A phenylalanine on a strand of the target, a STAS domain-containing protein from Coxiellaceae, offered both its ring and its backbone to the nanobody studied here. The target sequence, which may be one domain of the protein, was: MTSNVFKVSGAITFETALALRKRGDRWIEKEKDILVDFQAVDQCNSAGLAVMTAWLRKAKRLNKSIGFIKIPSSLRVIAAVCGMTEILGIE

The starting nanobody was: QVQLVESGGGLVQAGGSLKVSCAASGRPVSSLAMAWFRQAPGKEREFVSGINLWGNLKYADSVKGRFTISRDNTKNTVSLQMDSLKPEDTAVYYCAASGPSIFGGRTPRFYAYWGQGTQVTVSS

Predicted structure:
């Protein structure tokens, strides 16, 4: 069985967030189980949290399984500062 | 650190019923995506049933209508009630729990914590 891993790369910023959000939305619509892999992300800010939250809401609405792996430590820190660790299931 | 211990396996005649349970420690089962997988000899571990992080129940097509997954937050357990058992249900049954940021899934890669397994044998 082919596992569907959505690989995110490059910078996640205000300028890139909408396009990234749309790409992930299409994966969520198409697949039953989605793993989002952040290993290739080299920069990120709070726009990353907004995108992840949007994907979680969509996956929940469509009754899809989703997971986030290899989340950058910088994004985990931002999640803690913004009070979003519980929503995103981070530690 | 999550530890999982399965119990309730055994030998049962075809058409019979059996309940397997999974006791979790370290975290509340309500905070984890939980699943049952099974592995028959010579086969890969396959998804049986799960409860995702939002509480939605999932079943493999082969067990739908016969198996019921449930969660008891007071006892911190997840159970699988198996009715109308068939010889092809014979397998080692494994309880699995998700790691951080995983809201459910139907393959083993979604799960970080596993029990030792409990044998279910269905005789004809």
């Amino acid at each position: 069985m082919t596992s569907n891993v959505f690989k995110v790369s490059g910078a996640i910023t205000f300028e890139t967030a909408l396009a990234l959000r749309k790409r992930g939305d299409r994966w969520i619509e198409k697949e039953k189980d989605i793993l989002v892999d952040f290993q290739a992300v080299d920069q990120c800010n709070s726009a990353g949290l907004a995108v992840m939250t949007a994907w979680l809401r969509k996956a929940k609405r469509l009754n899809k399984s989703i997971g986030f792996i290899k989340i950058p430590s910088s994004l985990r820190v931002i999640a803690a500062v913004c009070g979003m660790t519980e929503i995103l299931g981070i530690e | 650190q999550v530890q999982l211990v399965e119990s309730g396996g055994g030998l049962v005649q075809a058409g019979g019923s059996l309940k397997v349970s999974c006791a979790a420690s370290g975290r509340p089962v309500s905070s984890l995506a939980m699943a049952w997988f099974r592995q028959a000899p010579g086969k890969e571990r396959e998804f049986v049933s799960g409860i995702n992080l939002w509480g939605n129940l999932k079943y493999a097509d082969s067990v739908k209508g016969r198996f019921t997954i449930s969660r008891d937050n007071t006892k911190n357990t997840v159970s699988l009630q198996m009715d109308s058992l068939k010889p092809e249900d014979t397998a080692v049954y494994y309880c699995a729990a998700s790691g951080p940021s995983i809201f459910g899934g139907r393959t083993p890669r979604f799960y970080a914590y596993w029990g030792q397994g409990t044998q279910v044998t269905v005789s004809s």

Residues are numbered sequentially along each chain, not by an antibody scheme. The phenylalanine, F68, met S101 and F103 of the binder's CDR3 loop, while CDR2 lay against the target between L56 and N63. Every structure and every statement about binding here comes from computation, with no experiment behind it. Each round mutated the best design so far, termed the reference, and was compared with it.

Round 1 changed R to K at position 109 and F to Y at position 110, both in CDR3. R109 had hydrogen-bonded to target S3 and rested on L35, and F110 had covered D33, I34 and L35. The pair was predicted to weaken binding and was dropped. No reliable pose emerged to show which of these conservative mutations mattered.

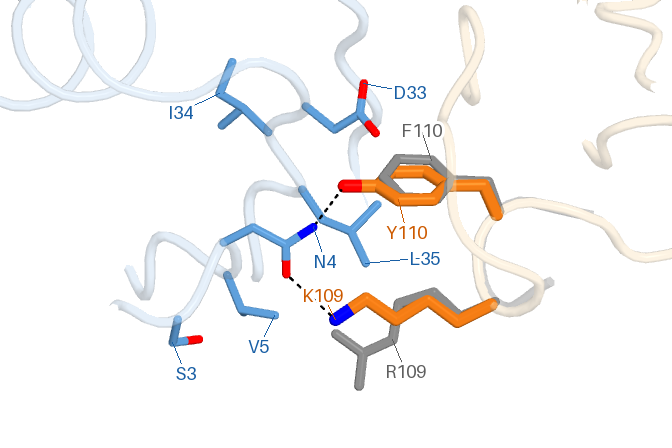
R to K at position 109 and F to Y at position 110, with old side chains gray, new ones orange and target residues, including S3, D33 and L35, blue. Only one of the repeated predictions is pictured each time, with dashes for its possible hydrogen bonds; the description keeps to bonds found in a majority of the models.

Round 2 changed K to T at position 58 in CDR2, where lysine had hydrogen-bonded to the backbone of target N63. The mutation was predicted to be tolerated, without gain, so the reference stood. Threonine made no lasting contact, suggesting that the lysine's bond contributed little.

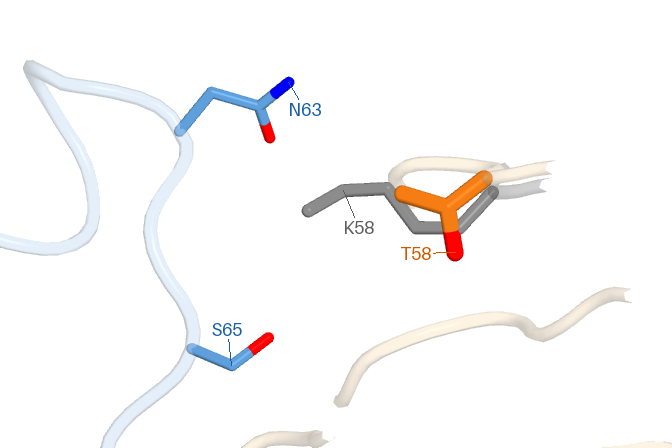
K to T at position 58, beside target N63 and S65.

In round 3, G to Y at position 105 accompanied F to E at position 110. In CDR3, G105 had only grazed target D33 and S65, whereas F110 had lain across D33 to L35. The variant was expected to be a far weaker binder and was discarded. It could not be placed reliably; added bulk at 105, or a carboxylate near the acidic D33, might have been responsible.

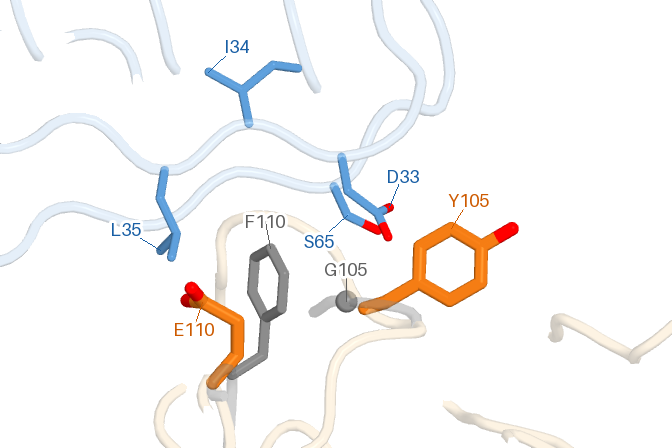
G to Y at position 105 and F to E at position 110, overlaid on the reference pose near target D33, L35 and S65.

Round 4 changed W to Q at position 54, a CDR2 residue lying on the target's helical L56, A59 and K60. By the model, this design was much less likely to bind, and tryptophan stayed. No dependable pose was found, probably because a small polar amide could not replace the broad nonpolar face of the indole.

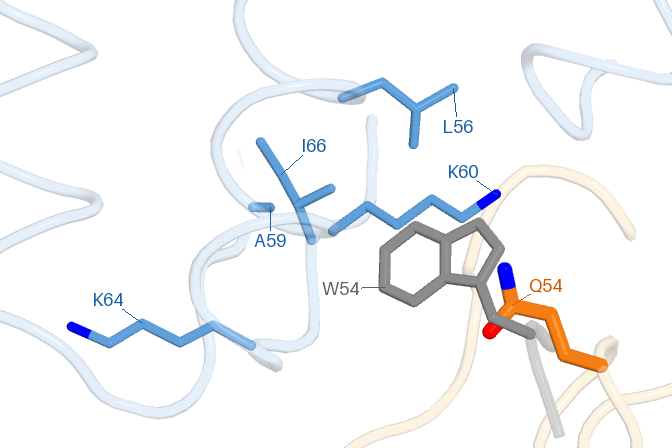
W to Q at position 54, against target L56, A59 and K60.

Round 5 combined N to Y at position 52 with F to I at position 110. N52, in CDR2, had brushed target N63, and F110 had covered D33 to L35. The combination was predicted to be severely damaging and was rejected. Without a trustworthy pose, crowding at 52 could not be distinguished from loss of the ring at 110.

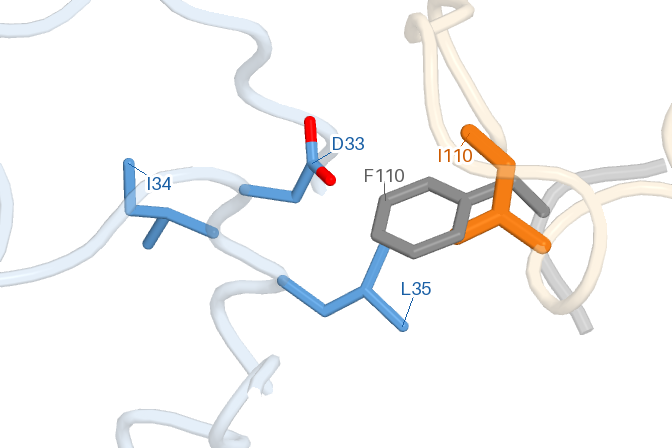
F to I at position 110, near target D33, I34 and L35.

Round 6 made a single mutation, G to Y at position 105, where glycine had skimmed target D33 and S65. It was predicted to weaken binding greatly and was not kept. The pose was again unresolved, so this mutation alone could have accounted for round 3. Glycine probably allowed a close approach or a backbone turn that tyrosine could not.

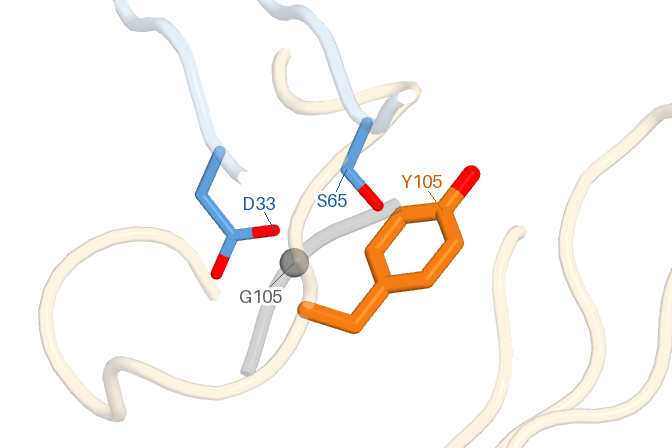
G to Y at position 105, overlaid on the reference pose beside target D33 and S65.

Round 7 changed N to Q at position 56 and K to H at position 58. Both old residues had hydrogen-bonded to target N63, the lysine to its backbone. The pair was predicted to strengthen binding and became the reference. Q56 bonded to the backbone of target K60 and leaned on N63, while H58 bonded to both the backbone and side chain of N63. Glutamine's extra reach and histidine's ability to donate and accept hydrogen bonds may each have helped.

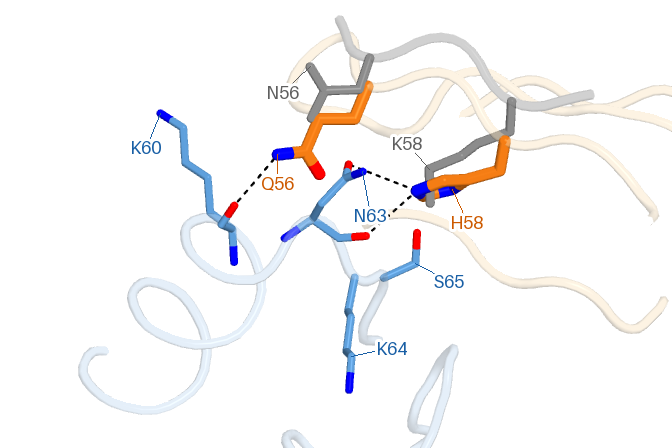
N to Q at position 56 and K to H at position 58, around target K60 and N63.

Round 8 paired Q to N at position 56 with S to G at position 101. Q56 had engaged target K60 and N63; S101 had rested on F68 and paired its backbone with F68 and G89. Expected to be a weaker binder, the variant was set aside. N56 bonded only to N63, and G101 kept the backbone pairing but lost the serine's other contacts with F68. Binder F103 gained contact with target G89, while binder P100 left E91. Either shortened side chain might have loosened the fit.

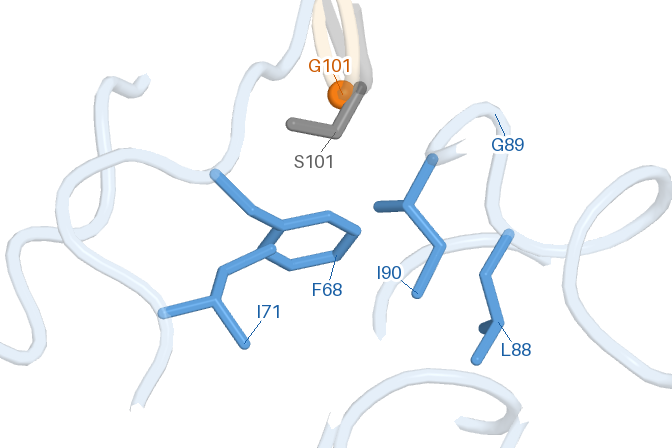
S to G at position 101, near target F68, L88 and G89.

Round 9 introduced N to M at position 52 and G to R at position 105. N52 had lightly touched target K64 and S65, as G105 had D33 and S65. Binding was predicted to weaken sharply, and the reference was retained. No credible pose resulted, consistent with a need for glycine at 105, although methionine may have contributed.

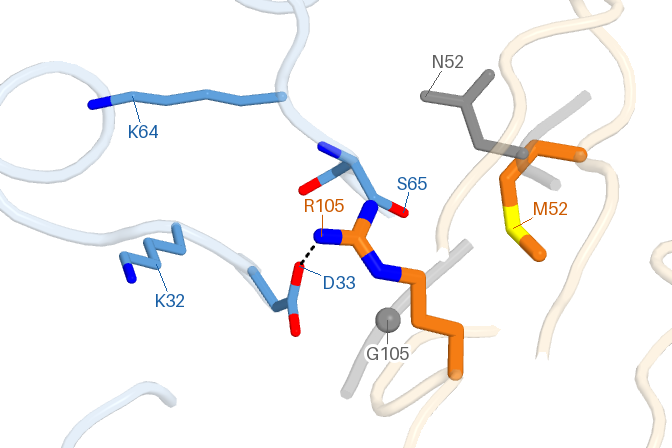
N to M at position 52 and G to R at position 105, with target K32, D33, K64 and S65.

Round 10 changed F to L at position 103. The ring had sat among target L56, I66, F68 and L88, with the residue's backbone bonded to that of I66. The mutation was predicted to be highly damaging and was dropped. Leucine gave no reliable pose, suggesting that this hydrophobic cluster required the size or flatness of the ring as well as nonpolar character.

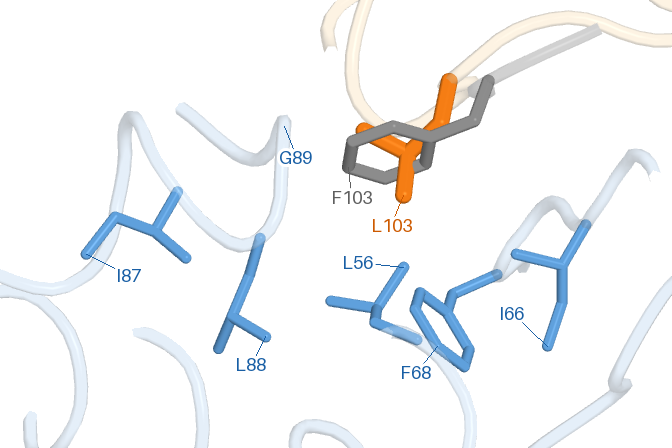
F to L at position 103, among target L56, I66, F68 and L88.

Round 11 changed Q to N at position 56 and H to N at position 58, residues that together had held target K60 and N63. The model made this design less likely to bind, and it was not adopted. N56 bonded to N63 but no longer to K60, and N58 scarcely met N63. The shorter amides apparently lacked the reach of their predecessors.

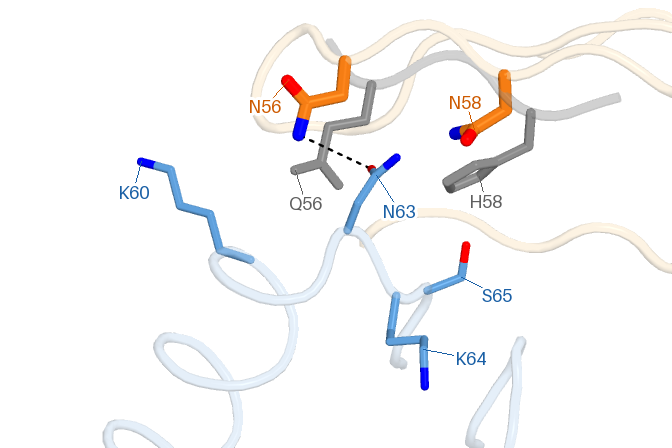
Q to N at position 56 and H to N at position 58, near target K60 and N63.

In round 12, the mutation was G to P at position 104, a CDR3 residue in faint contact with target S65 and I66. A much weaker binder was expected, so glycine remained. The pose was uncertain, but proline's rigid backbone may have distorted the loop next to binder F103.

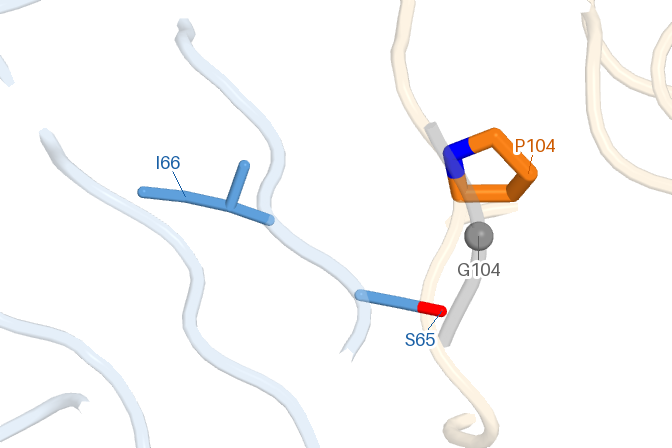
G to P at position 104, beside target S65 and I66.

Round 13 joined S to V at position 101 with F to V at position 110. The serine had bonded to target F68 and G89, and the phenylalanine had covered D33 to L35. Together they were predicted to weaken binding substantially, and neither was kept. No convincing pose formed; branched valine might have crowded the first site, underfilled the second, or both.

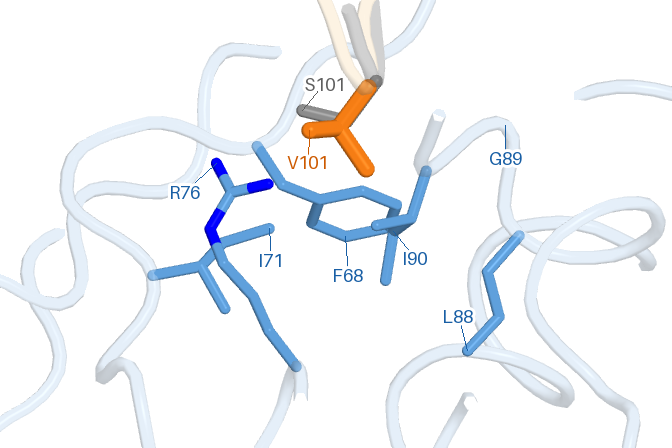
S to V at position 101, near target F68, L88 and G89.

Round 14 changed S to R at position 101 and R to L at position 106. S101 had paired with target F68 and G89. R106 had lain against K32 and D33, bonding to D33 through its own backbone and bringing its positive charge close to that of K32. The variant was far less likely to bind, by the model, and was discarded. It had no settled pose; arginine may have been too large for 101, but its effect was not isolated.

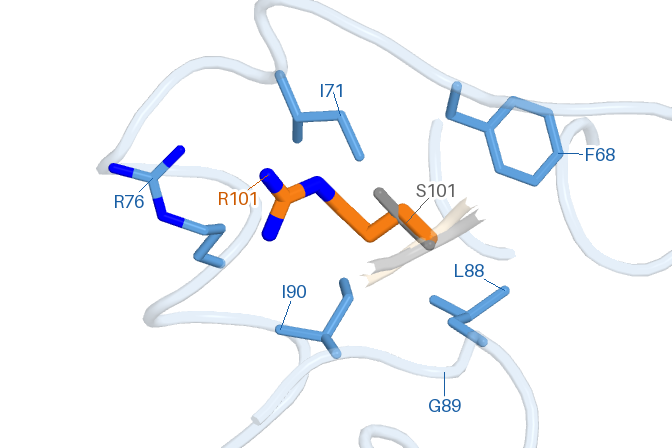
S to R at position 101, with target F68, R76 and G89.

Round 15 changed L to V at position 53, a CDR2 residue without persistent target contact. The mutation was predicted to be advantageous and was carried forward. Valine likewise stayed off the target, but binder S101 gained a hydrogen bond to the backbone of target L88. The local contacts did not explain the gain, which may have been indirect.

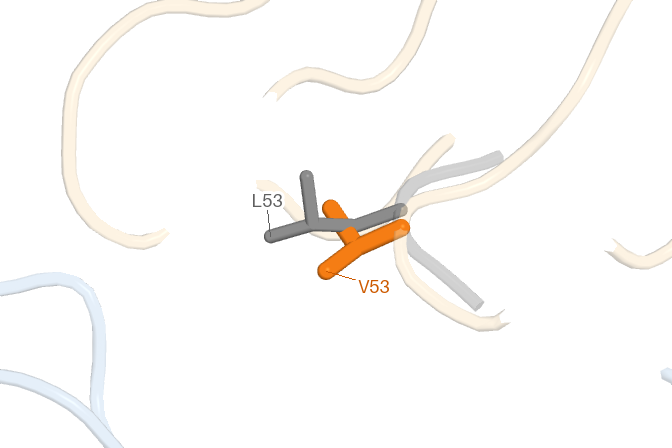
L to V at position 53, with no target residue close enough to draw.

Round 16 changed L to H at position 32 and R to H at position 106. The binder's L32, in CDR1, had made no stable contact, while R106 had rested on target K32 and D33. This design was expected to be a stronger binder and became the reference. H32 stayed clear of the target; H106 preserved the arginine's contacts and added a hydrogen bond to D33. Binder H58 traded its bond to the N63 backbone for packing on that residue, and F110 lost target I34. The new bond and less positive charge near K32 were plausible causes, although H32 could also have contributed.

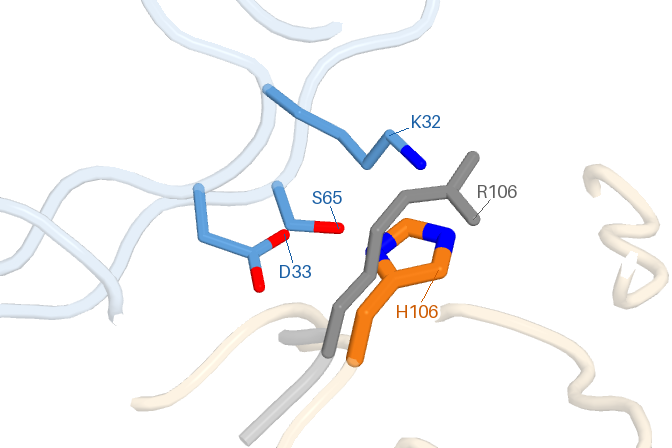
R to H at position 106, beside target K32, D33 and S65.

Round 17 changed H to Q at position 106 and F to Y at position 110. H106 had engaged target K32 and D33, and F110 had covered D33 and L35. The pair was predicted to weaken binding and was rejected. Q106 retained only its backbone bond to D33, whereas Y110 kept its packing and added bonds to target N4 and D33. Binder H58 returned from packing on N63 to bonding with its backbone. The losses at 106 may have outweighed anything the hydroxyl offered.

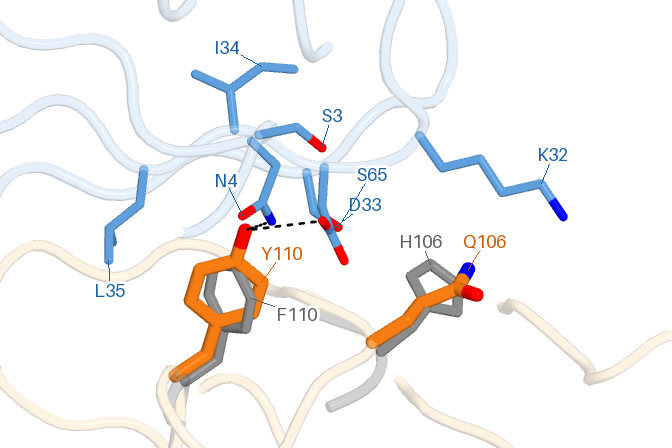
H to Q at position 106 and F to Y at position 110, near target N4, K32, D33 and L35.

The best design overall came from round 16 and was predicted to bind far more strongly than the start. It carried H32, V53, Q56, H58 and H106: QVQLVESGGGLVQAGGSLKVSCAASGRPVSSHAMAWFRQAPGKEREFVSGINVWGQLHYADSVKGRFTISRDNTKNTVSLQMDSLKPEDTAVYYCAASGPSIFGGHTPRFYAYWGQGTQVTVSS

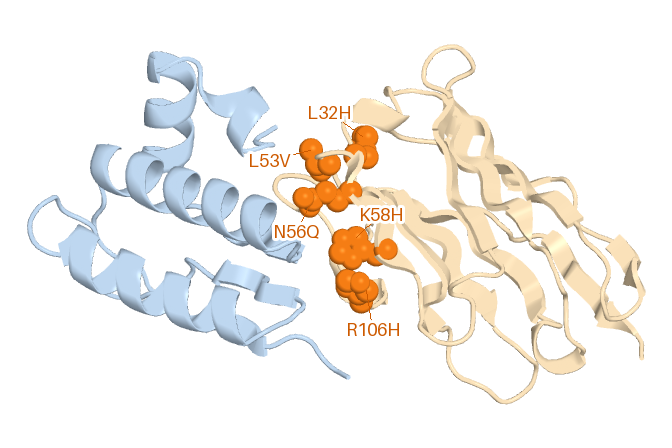
The final complex, with the target pale blue, the binder pale orange and side chains that differ from the start as orange spheres.

The predictions favored a binder with large aromatic residues on the target's nonpolar surfaces: W54 against L56, A59 and K60, and F103 among L56, I66, F68 and L88. They also favored glycine at 104 and 105, where proline and tyrosine, respectively, were predicted to be very damaging despite the glycines' sparse contacts. Serine at 101, paired with the backbone of target F68 and G89, and phenylalanine at 110, over D33 and L35, appeared worth keeping, although neither was mutated alone.

At the polar margins, the model preferred glutamine at 56 with histidine at 58 for target K60 and N63, and histidine at 106, introduced alongside H32, for target K32 and D33. Binder R27 formed a salt bridge with target E91 in the final model, but its value was untested. The predictions thus argued against shrinking the aromatic anchors, shortening the polar side chains at 56 and 58 together, or adding bulk or rigidity to the glycine pair in CDR3.